Side-chain edits in an antibody against a Roseivirga protein

The target was the Peptidase S12 Pab87-related C-terminal domain-containing protein from Roseivirga.

Target sequence: MKTNQKQQTIRVSLFTLIAIALFQFGGQAQSKQEQGITVPKKTMKAYVGSYEMQKDTFLKIEIEKNNLQAVGPDEKVYELVPITNSRFFLKAFGVDIEFVKNDKDKITKLLMIREDGQQLEAIRVDED

Starting antibody Fv, numbered sequentially along each chain: VH: QITLKESGPTLVKPTQTLTLTCTVSGFRLSLHVMHWIRQPPGKALEWLGVIYVGGKKYYNAAFMSRLTITKDNSKNQVVLTMNNMDPVDTATYYCAREKEEIFAAAYWGQGTLVTVSS VL: DIQMTQSPSSLSASVGDRVTITCKASQDIDEELAWYQQKPGKAPKLLIYDADNRATGVPDRFSGSGYGTDFTFTISSLQPEDIATYFCQQEEDDPYTFGQGTKLEIK

In silico complex, binder last:
Amino acid sequence: MKTNQKQQTIRVSLFTLIAIALFQFGGQAQSKQEQGITVPKKTMKAYVGSYEMQKDTFLKIEIEKNNLQAVGPDEKVYELVPITNSRFFLKAFGVDIEFVKNDKDKITKLLMIREDGQQLEAIRVDED
Amino acid sequence: QITLKESGPTLVKPTQTLTLTCTVSGFRLSLHVMHWIRQPPGKALEWLGVIYVGGKKYYNAAFMSRLTITKDNSKNQVVLTMNNMDPVDTATYYCAREKEEIFAAAYWGQGTLVTVSS
Amino acid sequence: DIQMTQSPSSLSASVGDRVTITCKASQDIDEELAWYQQKPGKAPKLLIYDADNRATGVPDRFSGSGYGTDFTFTISSLQPEDIATYFCQQEEDDPYTFGQGTKLEIK
């Protein structure tokens, strides 16, 4: 018997995704908050942008006072702790964010990575 | 097409409160950093303040006691309020948007003249 | 506050001349400097960001250089349409201060 279950893209707000991640990783989110490194400002500037997780649902990456941070569709600001030059820990929700370059050395998306390895992709949009 | 437009022009009497509204289109205000800058006639540009995507605000200390910047993302509006206006505050006032990755103000409104006079 | 001092305050040059304007920061701002052109009655136009990068659509005759406290803006061959006032702005720390401007005129 073949299960005919199509993989559907479920449209979930960033708030819902963050809540699900917190439910599964609440205690482990604290264990990563101490691992920050210094990332060059020029590198962080390349990550600034709007990343669409699903239709009309955005994660904004911005720099404030030389720190990279995320702003959700709830308009709340969330701390990003640098793990590597391209990988950051989204402290409030216990997930990693990985910035991904294309063949032309341009950042085109980010990945939200749960500790169990599940990933959500957010595609960079351009409003310039 | 990205556009920014300041309300006005405005005539204000000394001690009154100035309110300017910047209305934007062609982008989602909720995703961009906005600045207010002014220019007294024949003088240098003066940075007034910034409002970040998350709502955090920073003001030039010279104006901080009488300056407020707010925004309404649903209306695509950024509002400047400046209390206790004085004739030296006569200037063209600009709203501006940063271009992503470069932090520089790449998109400017046409500017609005504010005259403070009895 | 970071003070930005431009030199000269005004400049007169002929079409085809190489024009150089300098901007000095009161403290180290790395490469966090922009150059703007402003024509009478118009909003400023961004020409150069991060000290040496041309904004989109800006002609090749415009260039910038510098790091730290000393910055230079160059027009390699002055054109009649380049009559304007030029401003630098530091972007390192608020308040994001402007230089006092350089008024450029054609002889």

All structures and binding outcomes here were computed, not measured.

1. Changing heavy-chain Gly54 to Lys and Lys99 to Arg was predicted to reduce affinity greatly, so the starting design remained the reference. Gly54 in CDR-H2 had grazed target Glu62, Val71, Glu75 and Val77, while Lys99 in CDR-H3 had rested on target Asp128. The variant could not be placed reliably on the target. Despite the acidic neighbours, position 54 may have lacked room for a long basic side chain, though neither edit was tested alone.

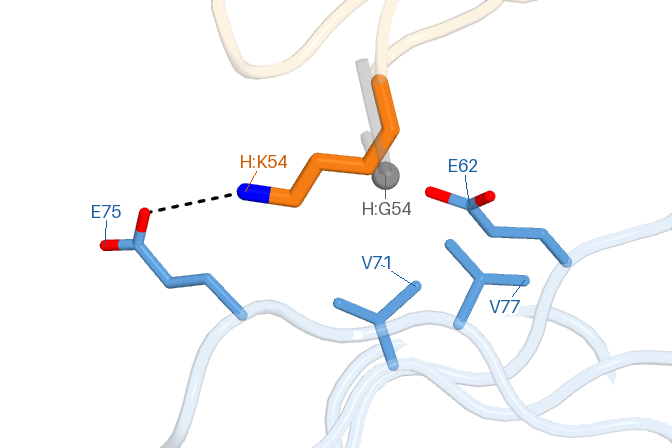
Heavy-chain Gly54 to Lys near target Glu62, Val71, Glu75 and Val77, with the old side chain gray, the new one orange and target residues blue. Here and below, any dashes link polar atoms that lie close in one sampled model; the text goes by what most predictions agree on, which may be fewer bonds.

2. Heavy-chain Gly54 to Arg, Tyr58 to Val and Arg97 to Asn were assessed together. The predicted verdict was a large loss, with no dependable binding pose. Tyr58 in CDR-H2 had hydrogen-bonded to target Glu64 and packed against it and Lys65. Arg97 in CDR-H3 had held the target's Glu127 backbone and formed a salt bridge with Asp128. The shorter replacements probably could not do these jobs, and position 54 again received a bulky residue.

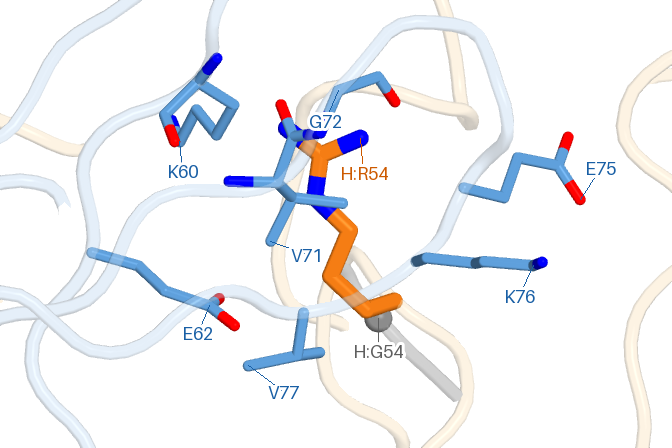
Heavy-chain Gly54 to Arg, laid onto the reference pose, with target residues including Glu62, Val71 and Glu75.

3. With heavy-chain Glu100 to Asp, the modelled grip on the target tightened greatly. This CDR-H3 residue kept its salt bridge to target Lys60 and its contact with Gly49, gave up a hydrogen bond to Ser50 and gained packing against Val48. It stayed near the like charge of target Asp128. Elsewhere, heavy-chain Gly54 gained a backbone hydrogen bond to target Glu62, and heavy-chain Glu101 met target Ala46. An acid shorter by one methylene may have let the loops sit closer. This variant became the reference.

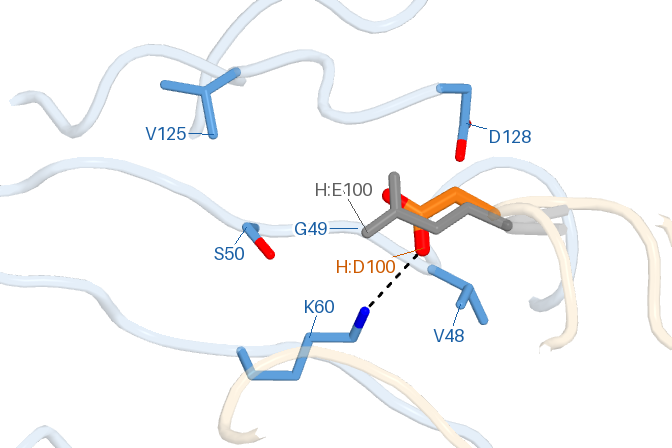
Heavy-chain Glu100 to Asp, with target residues including Val48, Gly49, Ser50 and Lys60.

4. Heavy-chain Phe103 to Tyr was computed to be an affinity-reducing edit. The CDR-H3 phenylalanine had lain against target Lys41, Lys45 and Ile63. Tyrosine kept the latter contacts but lost Lys41, and the backbone hydrogen bond between heavy-chain Gly54 and target Glu62 disappeared. The added hydroxyl may have fitted poorly among an isoleucine and the hydrocarbon stems of lysines.

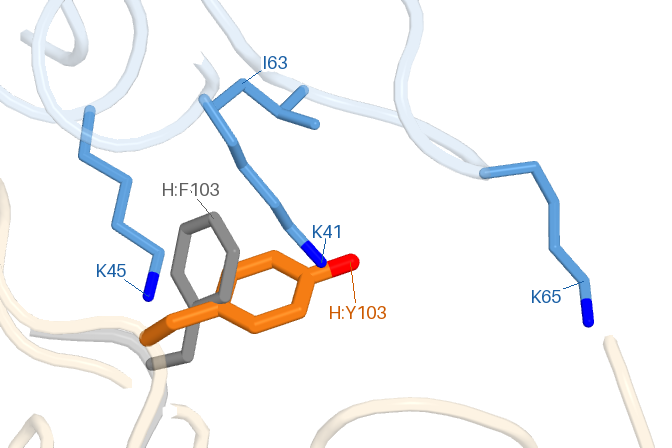
Heavy-chain Phe103 to Tyr beside target Lys41, Lys45, Ile63 and Lys65.

5. For heavy-chain Tyr107 to Phe, the predicted verdict was neutral. The ring, at the end of CDR-H3, went from brushing target Asp128 to packing against it, and heavy-chain Lys99 exchanged packing for a salt bridge with the same residue. However, heavy-chain Arg97 lost its hydrogen bond to the target's Glu127 backbone. These shifts may have cancelled out, and the edit was not kept.

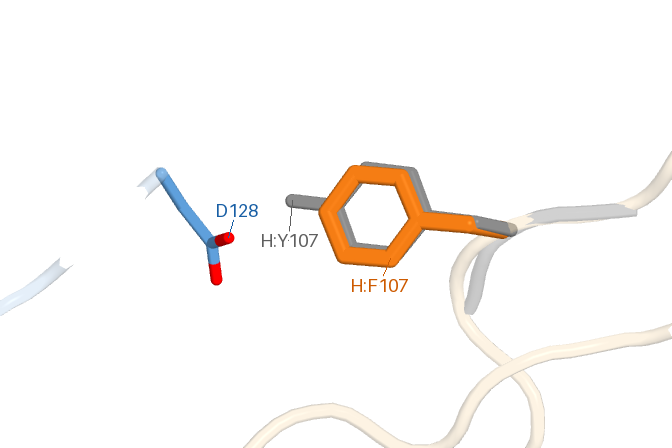
Heavy-chain Tyr107 to Phe beside target Asp128.

6. The predicted grip loosened with heavy-chain Tyr58 to Phe and Tyr107 to Arg. Without its hydroxyl, residue 58 still touched target Lys65 but lost both its hydrogen bond and its packing with Glu64. Arg107 formed a salt bridge to target Asp128, and further bridges linked heavy-chain Lys56 to target Glu64 and heavy-chain Lys99 to target Asp126 and Asp128. Charge pairs must compete with water, which may explain why adding them was not enough. Either edit could have caused the decline.

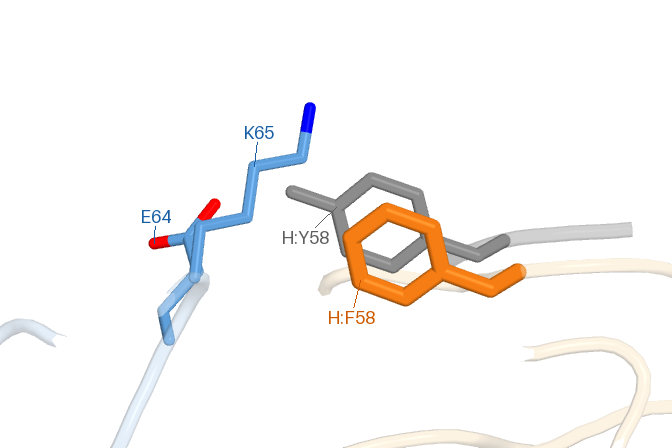
Heavy-chain Tyr58 to Phe beside target Glu64 and Lys65.

7. Heavy-chain Leu31 to Met lowered the predicted affinity. This CDR-H1 residue retained its contact with target Phe58 and its backbone hydrogen bond to Lys60, and now packed against Lys60 too. The cost seemed to fall on its neighbours: heavy-chain Phe27 came away from target Glu127, and heavy-chain Arg28 lost a salt bridge to target Asp56 and a backbone hydrogen bond to Glu127. Branched leucine may have supported the loop better than flexible methionine.

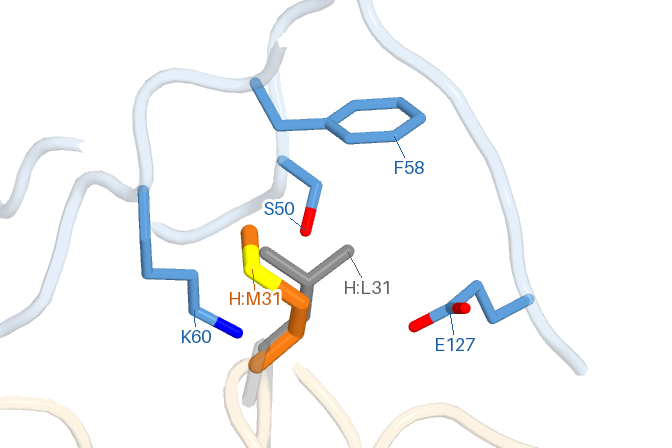
Heavy-chain Leu31 to Met with target Ser50, Phe58, Lys60 and Glu127.

8. Heavy-chain His32 to Tyr was combined with light-chain Glu32 to Asp and Glu92 to Tyr. The computed verdict was a large loss. In CDR-H1, packing replaced the histidine's hydrogen bond to target Glu127, while heavy-chain Ile2 and Phe27 lost their contacts with target Asp128 and Glu127, respectively. Light-chain Asp32 preserved the salt bridges to target Lys41 and Lys45, and residue 92 still only skimmed Lys41. Although new polar contacts formed elsewhere, the losses cast suspicion on the heavy-chain edit, without isolating it.

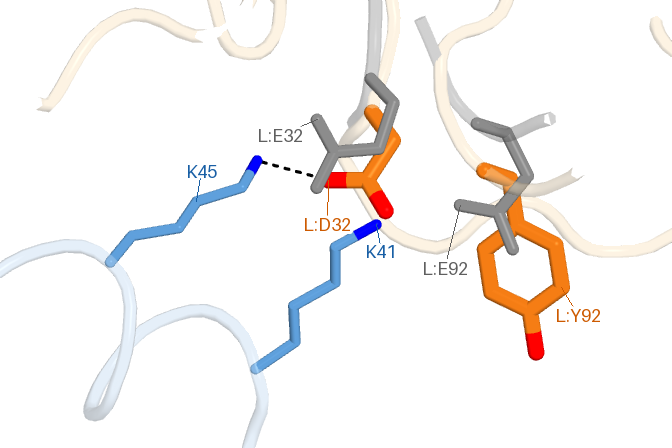
Light-chain Glu32 to Asp and Glu92 to Tyr near target Lys41 and Lys45.

9. With heavy-chain Tyr58 to Phe and Asp100 to Arg, plus light-chain Asp50 to Ser, the expected grip loosened sharply. No reliable pose emerged. Asp100 had paired with target Lys60, and Asp50 in CDR-L2 with target Lys45. The edits reversed one charge, erased the other and removed the hydroxyl that had bonded to target Glu64, so any of them could have contributed.

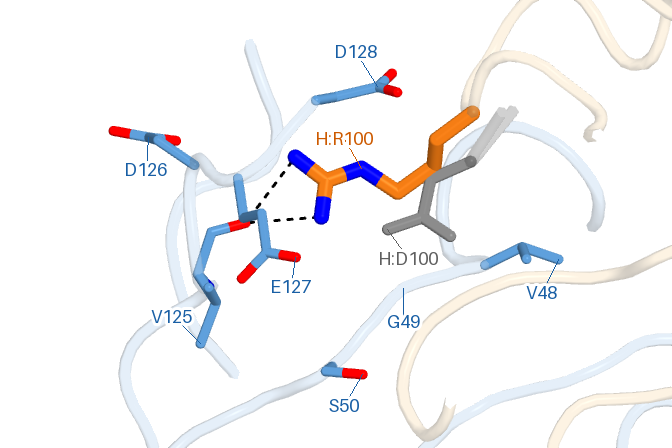
Heavy-chain Asp100 to Arg, with target residues including Val48, Gly49, Ser50 and Asp128.

10. Heavy-chain Arg28 to Gly and Phe103 to Glu, with light-chain Asp50 to Ser, were predicted to be strongly affinity-reducing. The complex was too uncertain to show new contacts. Arg28 had bridged to target Asp56 and Glu127 and leaned on Phe58, all of which required a side chain. The other edits put a charge at a hydrophobic contact with target Ile63 and removed an acidic partner of target Lys45.

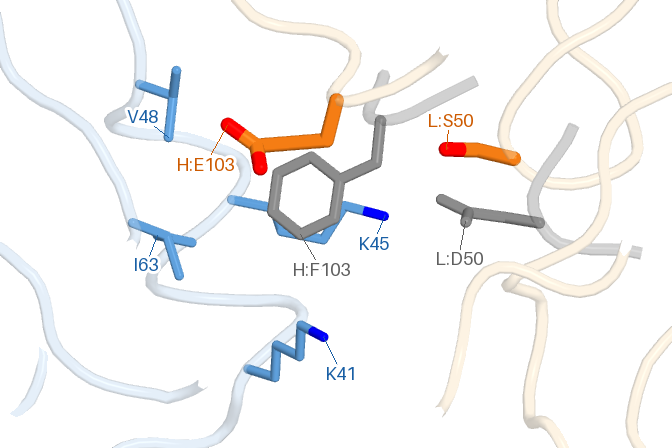
Heavy-chain Phe103 to Glu and light-chain Asp50 to Ser with target Lys41, Lys45, Val48 and Ile63.

11. Heavy-chain Arg28 to Gly and Tyr52 to Asp were evaluated with light-chain Glu91 to Leu. The prediction was a large loss, without a trustworthy pose. Besides removing the Arg28 side chain, this trial put an acid where the CDR-H2 tyrosine had rested on target Glu62 and Glu64, which probably invited repulsion. Glu91 had made only glancing contact with target Lys41, and its share in the result was unclear.

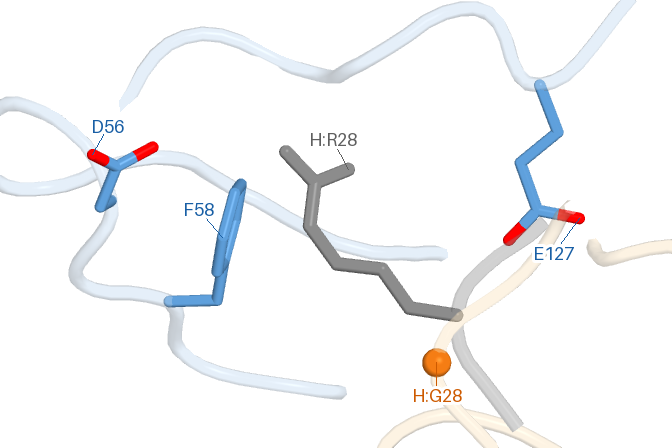
Heavy-chain Arg28 to Gly near target Asp56, Phe58 and Glu127.

12. Heavy-chain Phe103 to Leu and light-chain Glu32 to Asp tightened the modelled grip. Leucine stayed against target Lys45 and Ile63 and exchanged Lys41 for Val48, suggesting that a compact aliphatic side chain suited this patch. In CDR-L1, Asp32 kept the glutamate's packing against target Lys41 and its salt bridges to Lys41 and Lys45. Neither edit could be credited alone, and both entered the reference.

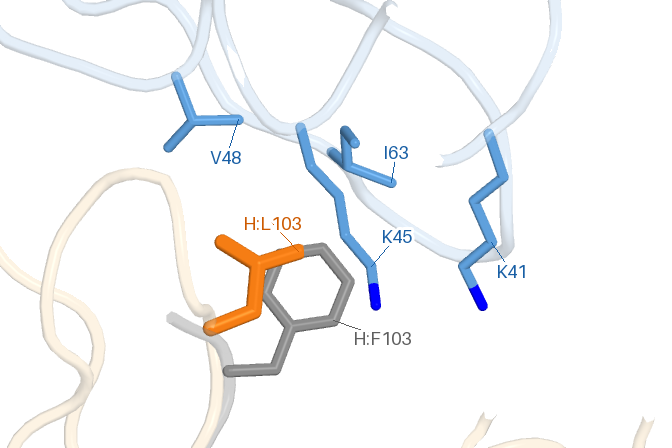
Heavy-chain Phe103 to Leu among target Lys41, Lys45, Val48 and Ile63.

13. Light-chain Asp52 to Ser was affinity-neutral in the prediction. The CDR-L2 aspartate had scarcely reached target Lys42, and serine made no consistent contact with the target. An acid that merely lay near a lysine apparently contributed little. The reference kept Asp52.

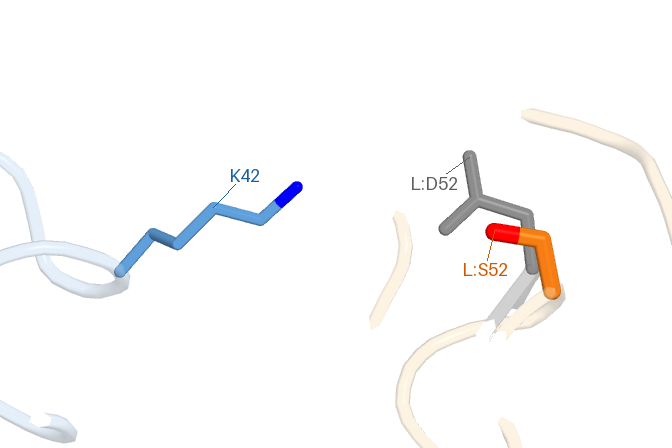
Light-chain Asp52 to Ser near target Lys42.

14. Light-chain Glu91 to Tyr, Glu92 to Tyr and Tyr96 to Arg, all in CDR-L3, were assessed together. The predicted verdict was a gain. Residue 92 went from grazing target Lys41 to making backbone hydrogen bonds with Lys41 and Asn66. Residue 91 remained marginal, and residue 96 had no lasting target contact before or after. Light-chain Glu31 and heavy-chain Glu101 both engaged target Lys45, while light-chain Asp94 traded its salt bridge with target Lys65 for a backbone hydrogen bond. The edits may have jointly repositioned the loop, and all three joined the reference.

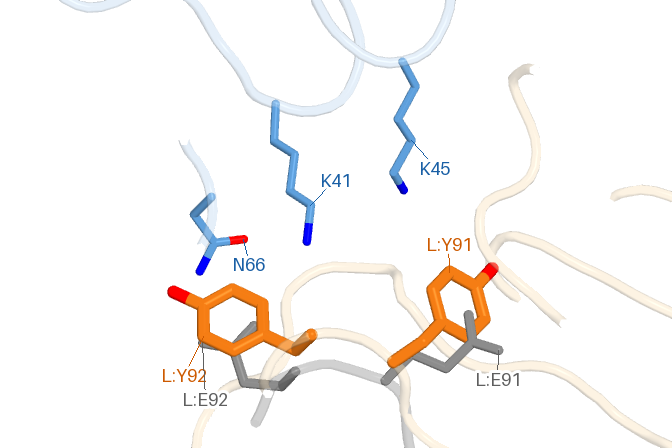
Light-chain Glu91 to Tyr and Glu92 to Tyr with target Lys41, Lys45 and Asn66.

15. With heavy-chain His32 to Tyr and Arg97 to His, the computed grip loosened. Tyr32 again packed against target Glu127 instead of hydrogen-bonding to it. His97 did bond to Glu127, but lacked the arginine's salt bridge to target Asp128. Heavy-chain Phe27 also lost its packing, and Arg28 its backbone hydrogen bond, with target Glu127. The pair seemed to hold the target's acidic tail less well, and the reference was unchanged.

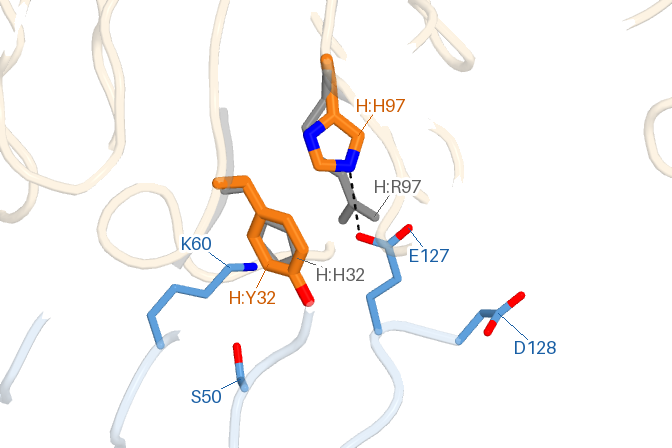
Heavy-chain His32 to Tyr and Arg97 to His with target Ser50, Lys60, Glu127 and Asp128.

The best design came from trial 14 and was predicted to bind far better than the start. It carried heavy-chain Glu100 to Asp and Phe103 to Leu, with light-chain Glu32 to Asp, Glu91 to Tyr, Glu92 to Tyr and Tyr96 to Arg.

Final sequence: VH: QITLKESGPTLVKPTQTLTLTCTVSGFRLSLHVMHWIRQPPGKALEWLGVIYVGGKKYYNAAFMSRLTITKDNSKNQVVLTMNNMDPVDTATYYCAREKDEILAAAYWGQGTLVTVSS VL: DIQMTQSPSSLSASVGDRVTITCKASQDIDEDLAWYQQKPGKAPKLLIYDADNRATGVPDRFSGSGYGTDFTFTISSLQPEDIATYFCQQYYDDPRTFGQGTKLEIK

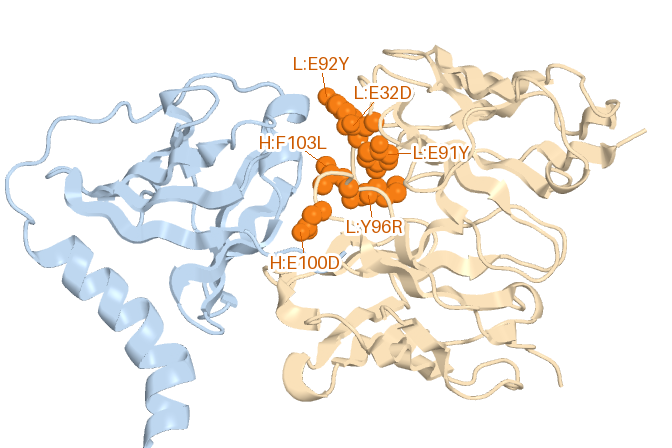
The whole final complex, with the target pale blue, the binder pale orange and side chains that differ from the start as orange spheres.

The predictions favored acids facing the target's lysines. The clearest case was the short heavy-chain Asp100 at target Lys60. Light-chain Glu31, Asp32 and Asp50 met the target's Lys41 and Lys45 patch, and light-chain Asp93 met target Lys65. Heavy-chain position 103 did best with a nonpolar side chain against target Val48 and Ile63, while light-chain Tyr91, Tyr92 and Arg96 were favored as a set.

For the target's acidic tail, Glu127 and Asp128, the favored designs kept hydrogen-bond donors and positive charge through heavy-chain Arg28, His32 and Arg97. They also kept heavy-chain Leu31 on target Phe58, and heavy-chain Tyr52, Gly54 and Tyr58 along target Glu62 and Glu64. Single edits argued against heavy-chain Met31 and Tyr103. Combined edits warned, less directly, against bulk at heavy-chain position 54, tyrosine at heavy-chain position 32, loss of the heavy-chain Tyr58 hydroxyl, and removing or reversing charges engaged in salt bridges.